The target was a cytochrome P460 family protein from an unclassified Bradyrhizobium.

Target sequence: MIAQFGPSLVRGQTARAASPIFGVTIPDGYRDWKMIAVAHEEGLDELRGVLGNNVAVKAYQQGTLPFPDGTILVKLAWKHVPVEGLDGAFVTGAATTVQVMVKDANKYAATGGWGFGRFVDGMPVDEMQHRTCLPCHEAHVRDHDLVFTRFAR

Starting minibinder sequence: DEEREKLRAMLEERLEAIAEEGLEEEASPRMSKYELSGLAIVIAREYGIDYEDLVREENVTDPKVALHLVLRQMMRDGEIEDNDELNEEYERAR

Predicted starting complex, target first:
């Protein structure tokens, strides 16, 4: 029997911590997923990208709302780093956060069909921060099935 | 119920940290606009503040300013102590 204690490389797999409330994990292999869009916020020195699994990509391509069950979106954030010798140009630096949204209408009925996870260094942030996810999404993007991300064609 | 009591306890801890350190130190450089907005709404809901009316009446769309408005309303309602540092931060942010 293979023993598993925290992240383990015994079978070449790393156990991932689940977010509080929602039980969302960072999906294996998501870095190979297609890009949906990029995002920017004033006041954060970050660059952000949003990746989606095949279900997500098809939903965006077809303009399907609500998003179907099995939709997974992953938002990646990095610090932006100045390009040496080229003022005003930036590239990605250190990773800062990973955020995950998972559509499952049955499992997440209480939260509009969406489960949430926010992670720093592969570990979920605390429960209080996870309780802020739905209120923000409800307040600002109810008419887009609680998803901020638009398709960057 | 137990979940609401848990939420209240977590919020009280967070509000104490904000009172001690100020909103700029406790929240701003580490929180995105989405998180600031979510926090403001959660606090407003738990303490009976009509968030949408508050931000509409003050013509506010900046989540940090919105959070300050909620905190100021809490001070007026006596839910938290009046706090000169937070009031000064609000005046700088608006």
């Amino acid at each position: 029997m293979i023993a598993q204690f925290g992240p383990s490389l015994v079978r070449g797999q790393t156990a991932r911590a689940a977010s509080p409330i929602f039980g969302v994990t960072i999906p294996d292999g998501y870095r190979d997923w297609k890009m949906i869009a990029v995002a920017h916020e004033e006041g954060l020195d970050e660059l952000r990208g949003v990746l989606g699994n095949n279900v997500a990509v098809k939903a965006y391509q077809q303009g399907t709302l609500p998003f179907p069950d099995g939709t997974i979106l992953v938002k990646l954030a990095w610090k932006h780093v100045p390009v040496e010798g080229l003022d005003g140009a930036f590239v990605t630096g250190a990773a800062t956060t990973v955020q995950v949204m998972v559509k499952d209408a049955n499992k997440y009925a209480a939260t509009g069909g969406w489960g949430f996870g926010r992670f720093v260094d592969g570990m979920p942030v605390d429960e209080m921060q996870h309780r802020t996810c739905l209120p923000c999404h409800e307040a600002h993007v109810r008419d887009h099935d609680l998803v901020f991300t638009r398709f960057a064609r | 119920d137990e979940e609401r009591e848990k939420l209240r306890a977590m919020l009280e801890e967070r509000l104490e940290a904000i009172a001690e350190e100020g909103l700029e130190e406790e929240a701003s450089p580490r929180m995105s606009k989405y998180e600031l907005s979510g926090l403001a709404i959660v606090i407003a809901r738990e303490y009976g503040i009509d968030y949408e009316d508050l931000v509409r009446e003050e013509n506010v769309t900046d989540p940090k300013v919105a959070l300050h408005l909620v905190l100021r309303q809490m001070m007026r309602d006596g839910e938290i102590e009046d706090n000169d540092e937070l009031n000064e931060e609000y005046e700088r942010a608006r």

Nothing was measured: all structures and effects on binding were model predictions.

The variant p.Lys33Arg + p.Tyr34Phe + p.Gly38Gln was predicted to bind far worse than the starting design, which remained the reference (the best design so far). In binder helix 3, Lys33 had made a backbone hydrogen bond with target Glu41, Tyr34 had rested against target Glu41, Cys136 and Phe148, and Gly38 had grazed target Thr132, Pro135 and Cys136. The variant could not be placed reliably, perhaps because glutamine needed more room than glycine.

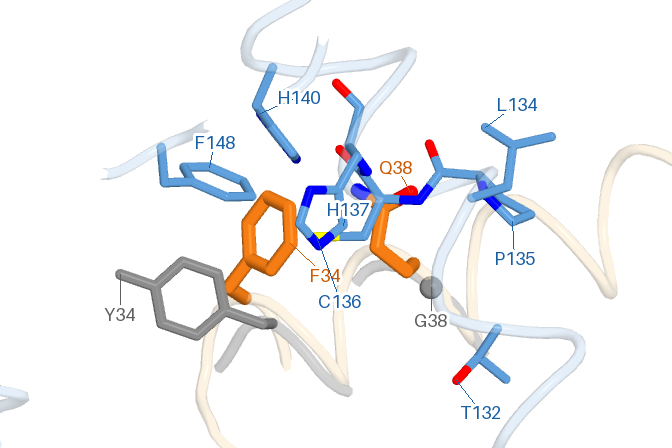
The p.Tyr34Phe and p.Gly38Gln sites near target Thr132, Pro135, Cys136 and Phe148, with the variant overlaid on the earlier pose (old side chains gray, new ones orange, target residues blue). Only one of the repeated predictions is pictured each time, with dashes for its possible hydrogen bonds; the text goes by what most predictions agree on, which may be fewer bonds.

Combining p.Lys33Arg + p.Gly38Ser + p.Leu39Ile was predicted to impair binding severely, and the binder's position became uncertain. Binder Leu39 had only brushed target Met128 and Thr132. This variant and the previous one both introduced Arg33 and removed Gly38, so either change could have been responsible.

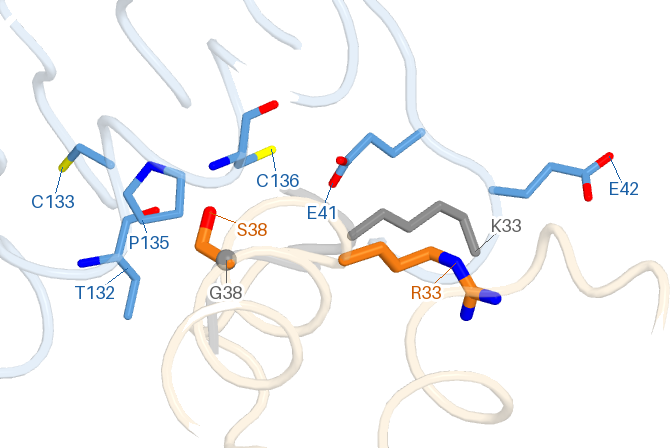
The p.Lys33Arg and p.Gly38Ser sites near target Glu41, Thr132 and Pro135, with the variant overlaid on the earlier pose.

With p.Met10Phe + p.Ile49Lys, the design was predicted to bind worse. Met10, in binder helix 1, had lain against target Glu127, Met128 and Arg131, whereas phenylalanine met Asp126, Met128 and Gln129. Binder Arg14 gained a salt bridge to target Asp126, but binder Leu11 lost target Met128, suggesting that the rigid ring displaced the helix. Binder loop position 49 made no lasting contact in either form.

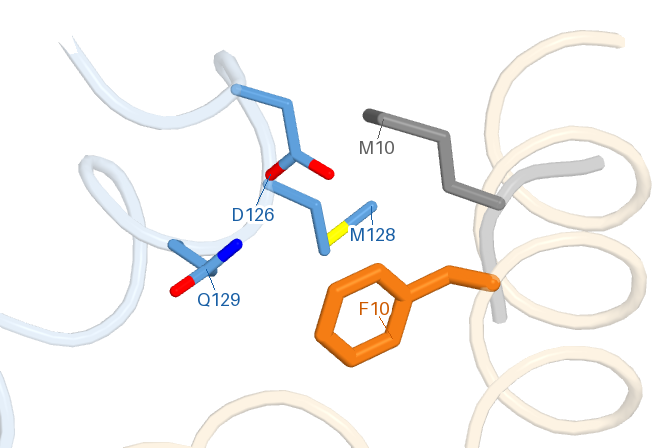
The p.Met10Phe site with target Asp126, Met128 and Gln129, with the old binder overlaid on the new pose.

The variant p.Ser32Asp + p.Gly38Asn + p.Leu39Phe was much less likely to bind, by the model, and had no dependable placement. Binder loop residue Ser32 had sat at the edge of target Glu41, Leu44 and Arg48. Aspartate may have been repelled by that glutamate, while the larger residues at binder positions 38 and 39 may have crowded the target helix around Thr132.

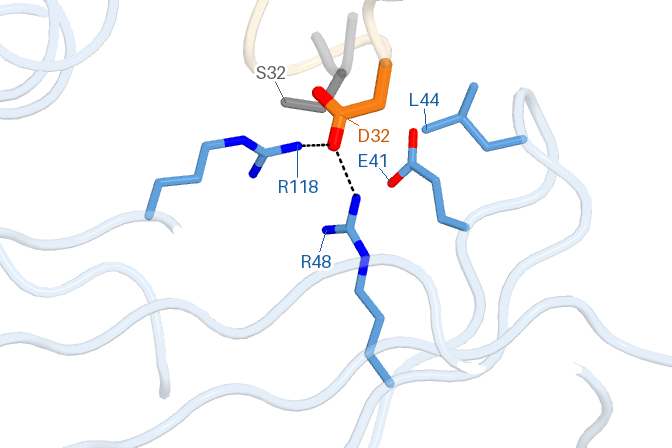
The p.Ser32Asp site with target Glu41, Leu44, Arg48 and Arg118.

The pair p.Lys6Arg + p.Met31Trp was predicted to strengthen binding and became the reference. Binder Arg6 preserved the lysine's salt bridge to target Glu127, although it also approached the like-charged target Arg131. In the binder loop, Met31 had scarcely reached target Leu44, whereas Trp31 settled against target Gln129 and Thr132. The surface covered by the broad indole ring was a plausible source of the gain, though neither mutation was tested alone.

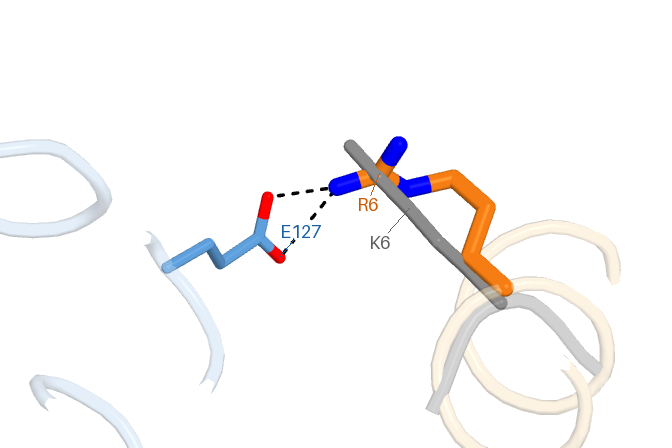
The p.Lys6Arg site with target Glu127.

Adding p.Pro29Leu + p.Arg30Asn left predicted binding about the same, and neither was retained. Binder position 29, in helix 2, stayed clear of the target. Binder Asn30 made a backbone hydrogen bond with target Arg118 that Arg30 had lacked, and binder Arg14 paired with target Asp126. Loss of the hydrogen bond between binder Ser37 and target His140 may have offset these gains.

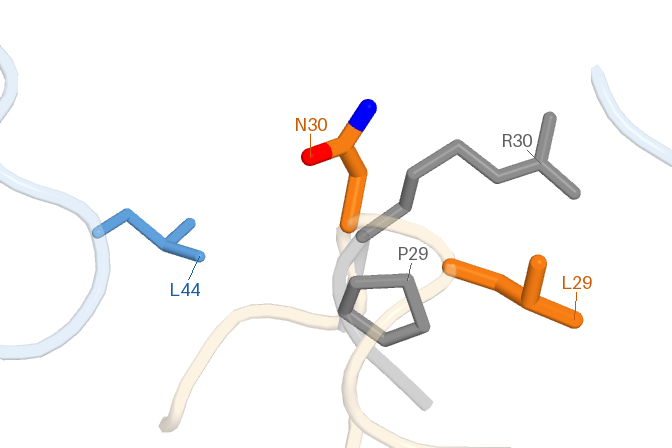
The p.Arg30Asn and p.Pro29Leu sites with target Leu44.

The variant p.Arg30Asn + p.Lys33His + p.Ser37Asp was predicted to bind better and became the reference. Binder Asn30 formed backbone hydrogen bonds with target Arg118 and Gln129. Binder His33 kept the backbone bond to target Glu41 but leaned on Gly43 instead of Glu41. Binder Asp37 maintained the hydrogen bond to target His140, a suitable partner for a carboxylate, and added contact with Cys136. Since Asn30 had brought no net gain in the preceding variant, the benefit may have depended on its companions.

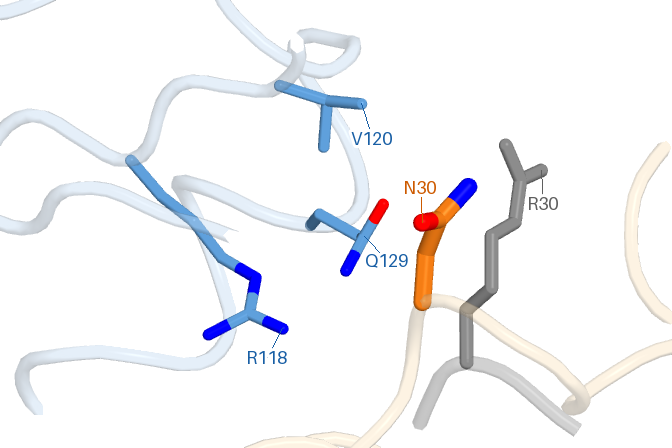
The p.Arg30Asn site with target Arg118, Val120 and Gln129.

A large weakening of binding was predicted for p.Trp31Thr + p.Gly38Asn + p.Val42Asp, and no reliable complex emerged. Threonine was probably too small to replace binder Trp31 against target Gln129 and Thr132. Aspartate put a charge where binder Val42 had met the nonpolar ring of target Pro135, and binder Gly38 was again enlarged.

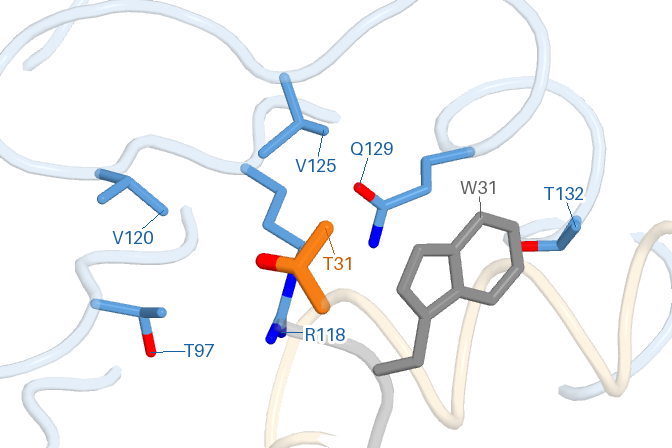
The p.Trp31Thr site near target Gln129 and Thr132, with the variant overlaid on the earlier pose.

The mutations p.Arg6Gln + p.Pro29Leu made no appreciable difference to predicted binding and were not kept. Binder Gln6 lost the salt bridge to target Glu127, and binder Glu3 lost its own to target Arg131. Binder Leu29 skimmed target Gln129, where proline had skimmed Leu44. These salt bridges appeared dispensable, perhaps because removing Arg6 also relieved repulsion from target Arg131.

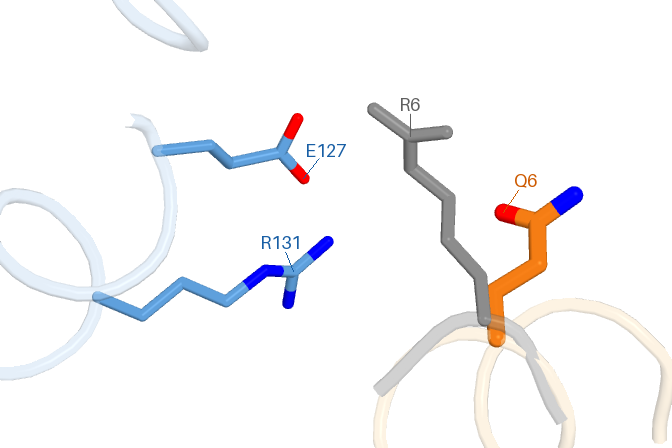
The p.Arg6Gln site with target Glu127 and Arg131.

The variant p.Arg14Lys + p.Ser32Gln + p.Ile41Met was predicted to bind far worse. Binder Lys14 did not sustain the arginine's salt bridge to target Asp126. Binder Gln32 gave up target Glu41 while reaching Arg48 and Arg118, and binder Met41 extended from target Pro135 to Ala139. Meanwhile binder Tyr34, Asp37 and Val42 lost target Phe148, Cys136 and Pro135, respectively, suggesting that the longer side chains unseated helix 3.

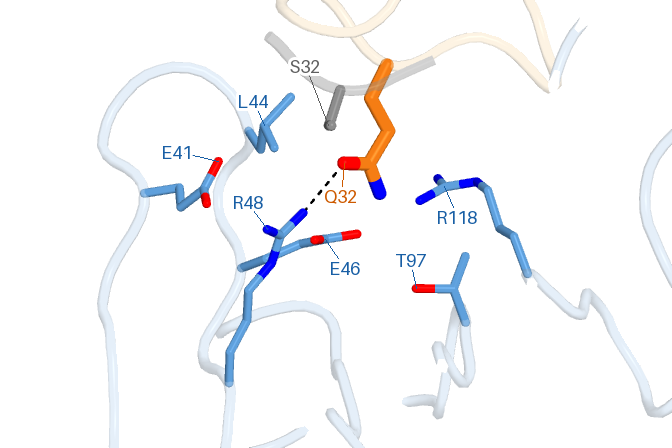
The p.Ser32Gln site with target Glu41, Leu44, Arg48 and Arg118.

Introducing p.Leu7Ala + p.Leu11Gln + p.Asn30Ile made binding much less likely, by the model, with no trustworthy pose. Binder Leu7 and Leu11 had both pressed against target Met128, a hydrophobic contact poorly suited to small alanine or polar glutamine. The β-branched isoleucine may also have distorted the binder loop where it had hydrogen-bonded to target Arg118 and Gln129.

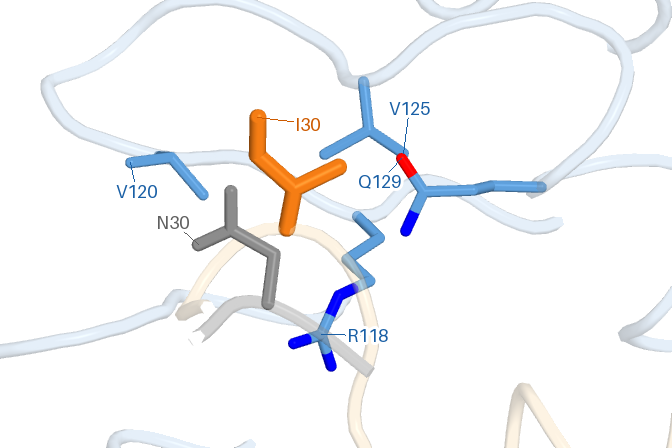
The p.Asn30Ile site with target Arg118, Val120, Val125 and Gln129.

The set p.Arg6Met + p.Met10Arg + p.Trp31Phe was predicted to impair binding. Binder Met6 lost the salt bridge to target Glu127, and binder Arg10 only grazed target Met128 instead of lying along Glu127 and Arg131. The smaller ring of binder Phe31 kept target Gln129 but missed Thr132. Because losing Arg6 had been tolerated earlier, positions 10 and 31 were the likelier causes.

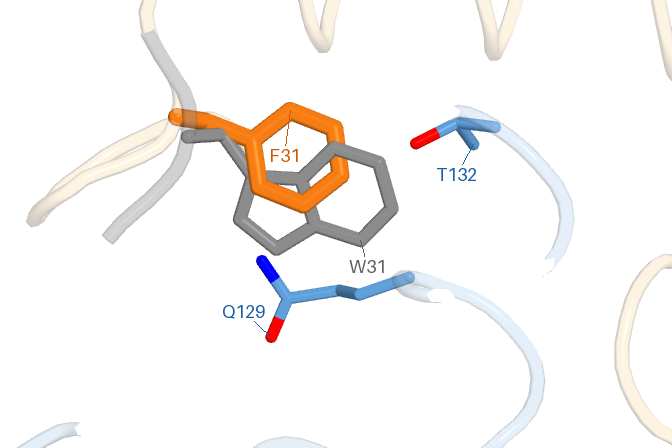
The p.Trp31Phe site with target Gln129 and Thr132.

For p.Glu3Lys + p.Asp37Glu + p.Gly38Ser, the model predicted far worse binding and could not settle on a placement. Lysine reversed the charge of binder Glu3, which had paired with target Arg131. Glutamate lengthened binder Asp37, which had fitted against target Cys136 and His140. Binder Gly38 was also replaced, so the causes could not be separated.

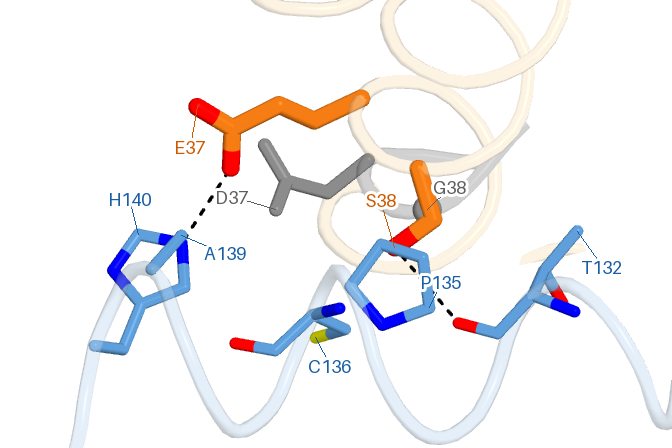
The p.Gly38Ser and p.Asp37Glu sites with target Thr132, Pro135, Cys136 and His140.

The variant p.Asn30Gly + p.Glu35Phe + p.Gly38Asp was predicted to weaken binding greatly, and its pose was unresolved. Phenylalanine could not reproduce the salt bridge from binder Glu35 to target Arg118, and glycine may have loosened the binder loop. Every replacement of binder Gly38 had accompanied a large predicted loss, consistent with too little room against the target helix, although none was tested alone.

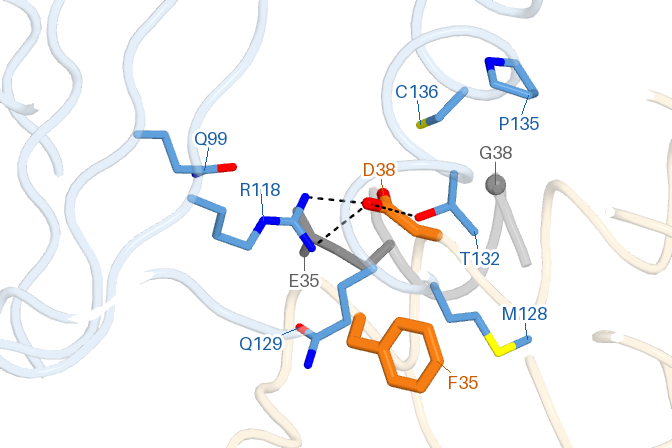
The p.Glu35Phe and p.Gly38Asp sites with target Arg118, Thr132, Pro135 and Cys136.

With p.Met10Phe + p.Pro29Gln + p.His33Ser, binding was predicted to be far worse. Binder Phe10 met target Met128 rather than Glu127 and Arg131, and binder Leu11 again lost Met128. Binder Gln29 made no stable contact, while binder Ser33 added a hydrogen bond to target Glu41 but left Gly43. Binder Asn30 and Trp31 also lost target Gln129 and Thr132, respectively, suggesting a shift in both helix 1 and the loop.

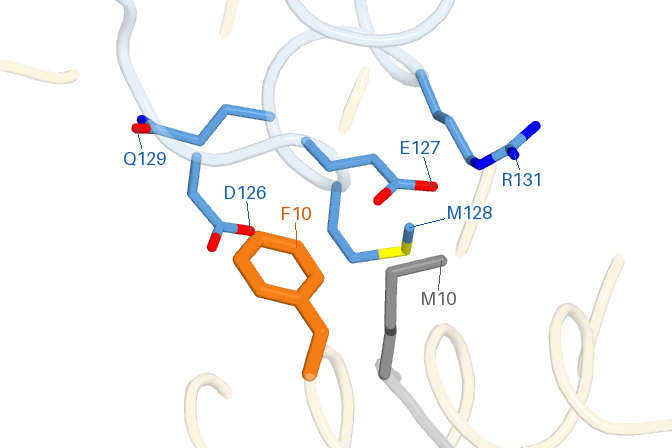
The p.Met10Phe site with target Glu127, Met128 and Arg131.

The combination p.Glu21Gly + p.Glu26Leu + p.Pro29Leu was predicted to improve binding and became the reference. Binder positions 21 and 26, in helices 1 and 2, had no persistent target contact before or after. Binder Leu29 took over from Asn30 in making a backbone hydrogen bond with target Gln129, while binder Asn30 gained target Thr97 and binder Trp31 gained target Met128. Leu29 had appeared in two neutral variants, so the more distant mutations may have helped reposition the loop, but the contacts did not show how.

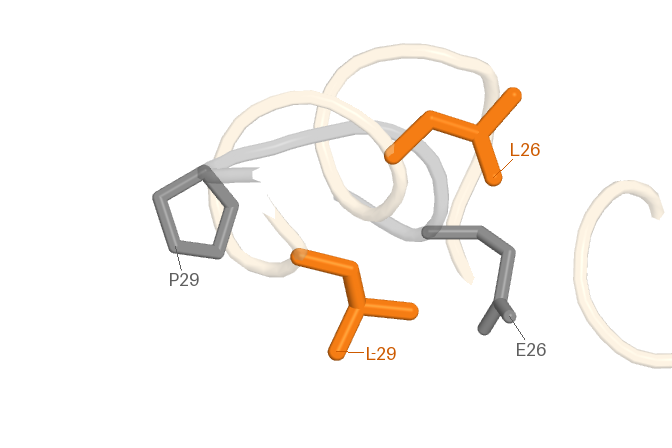
The p.Pro29Leu and p.Glu26Leu sites, with no target residue close enough to be drawn.

The pair p.Ser32Glu + p.Arg45His was predicted to bind worse. Binder Glu32 formed salt bridges with target Arg48 and Arg118 and a hydrogen bond with Gln99, but approached the negative charges of target Glu41 and Glu46. Binder Leu29 lost its bond to target Gln129, and binder His45 lost the arginine's marginal contact with target Pro135 and Glu138. Together with the aspartate and glutamine variants, this suggested that small, neutral serine best suited this patch of mixed charge.

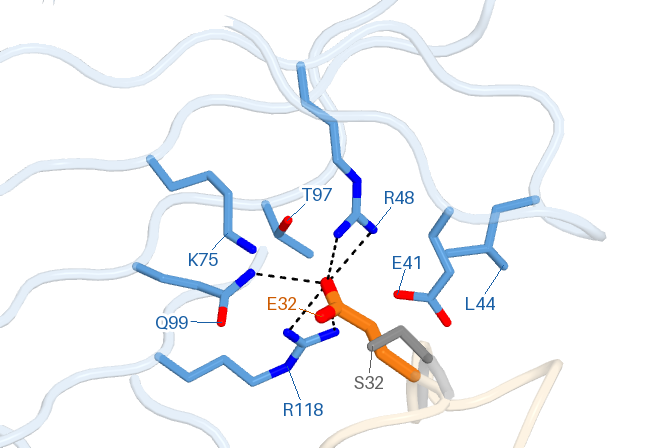
The p.Ser32Glu site with target Glu41, Arg48, Gln99 and Arg118.

The variant p.Asn30Ser + p.Tyr34Val was much less likely to bind, by the model. Binder Ser30 kept the backbone bond to target Arg118 but lost Thr97. Binder Val34 still touched target Cys136 and Phe148 but, unlike tyrosine, did not reach Glu41. Binder Leu29, Trp31 and Ser32 lost target Gln129, Met128 and Leu44, respectively, suggesting that the smaller side chains let the loop slip.

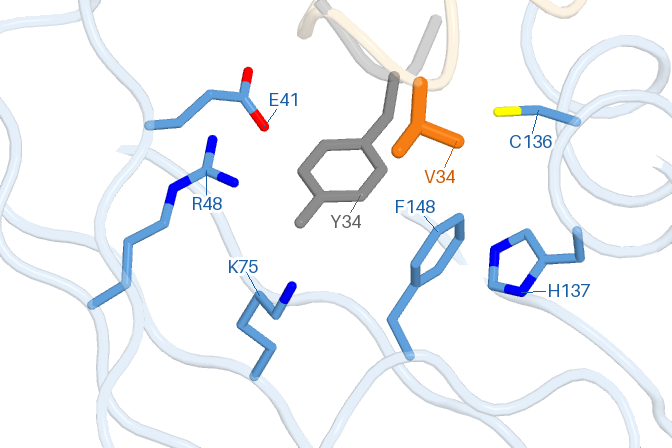
The p.Tyr34Val site with target Glu41, Cys136 and Phe148.

The best design carried p.Lys6Arg + p.Glu21Gly + p.Glu26Leu + p.Pro29Leu + p.Arg30Asn + p.Met31Trp + p.Lys33His + p.Ser37Asp. It was predicted to bind far better than the starting design, and its interface was modelled with confidence.

Final sequence: DEERERLRAMLEERLEAIAEGGLEELASLNWSHYELDGLAIVIAREYGIDYEDLVREENVTDPKVALHLVLRQMMRDGEIEDNDELNEEYERAR

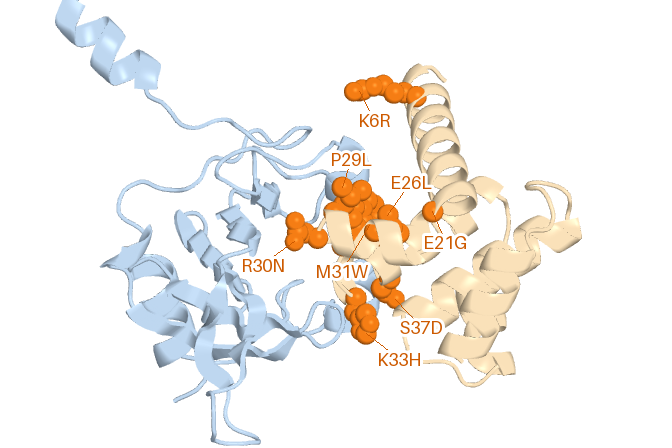
The final complex, with the target pale blue, the binder pale orange and side chains that differ from the start as orange spheres.

The predictions favored a binder that covered the target helix from Glu127 to His140 and reached the strand residues Glu41 and Arg118, although all individual preferences were inferred from combined mutations. In binder helix 1, they favored leucines at 7 and 11 against target Met128, flexible methionine at 10, and Arg14 opposite target Asp126. The salt bridges from binder Glu3 and Arg6 seemed less important.

In and beside the binder loop, the favored residues were Leu29 and Asn30 for backbone bonds to target Gln129 and Arg118, a large aromatic Trp31 over target Met128, Gln129 and Thr132, and a small, neutral Ser32. In helix 3, they were His33 beside target Glu41, Tyr34 spanning target Glu41, Cys136 and Phe148, acidic residues at 35 and 37 for target Arg118 and His140, and aliphatic residues at 41 and 42 against target Pro135. The predictions argued against any side chain at binder position 38, phenylalanine or arginine at 10, larger or acidic residues at 32, and smaller residues at 31 or 34.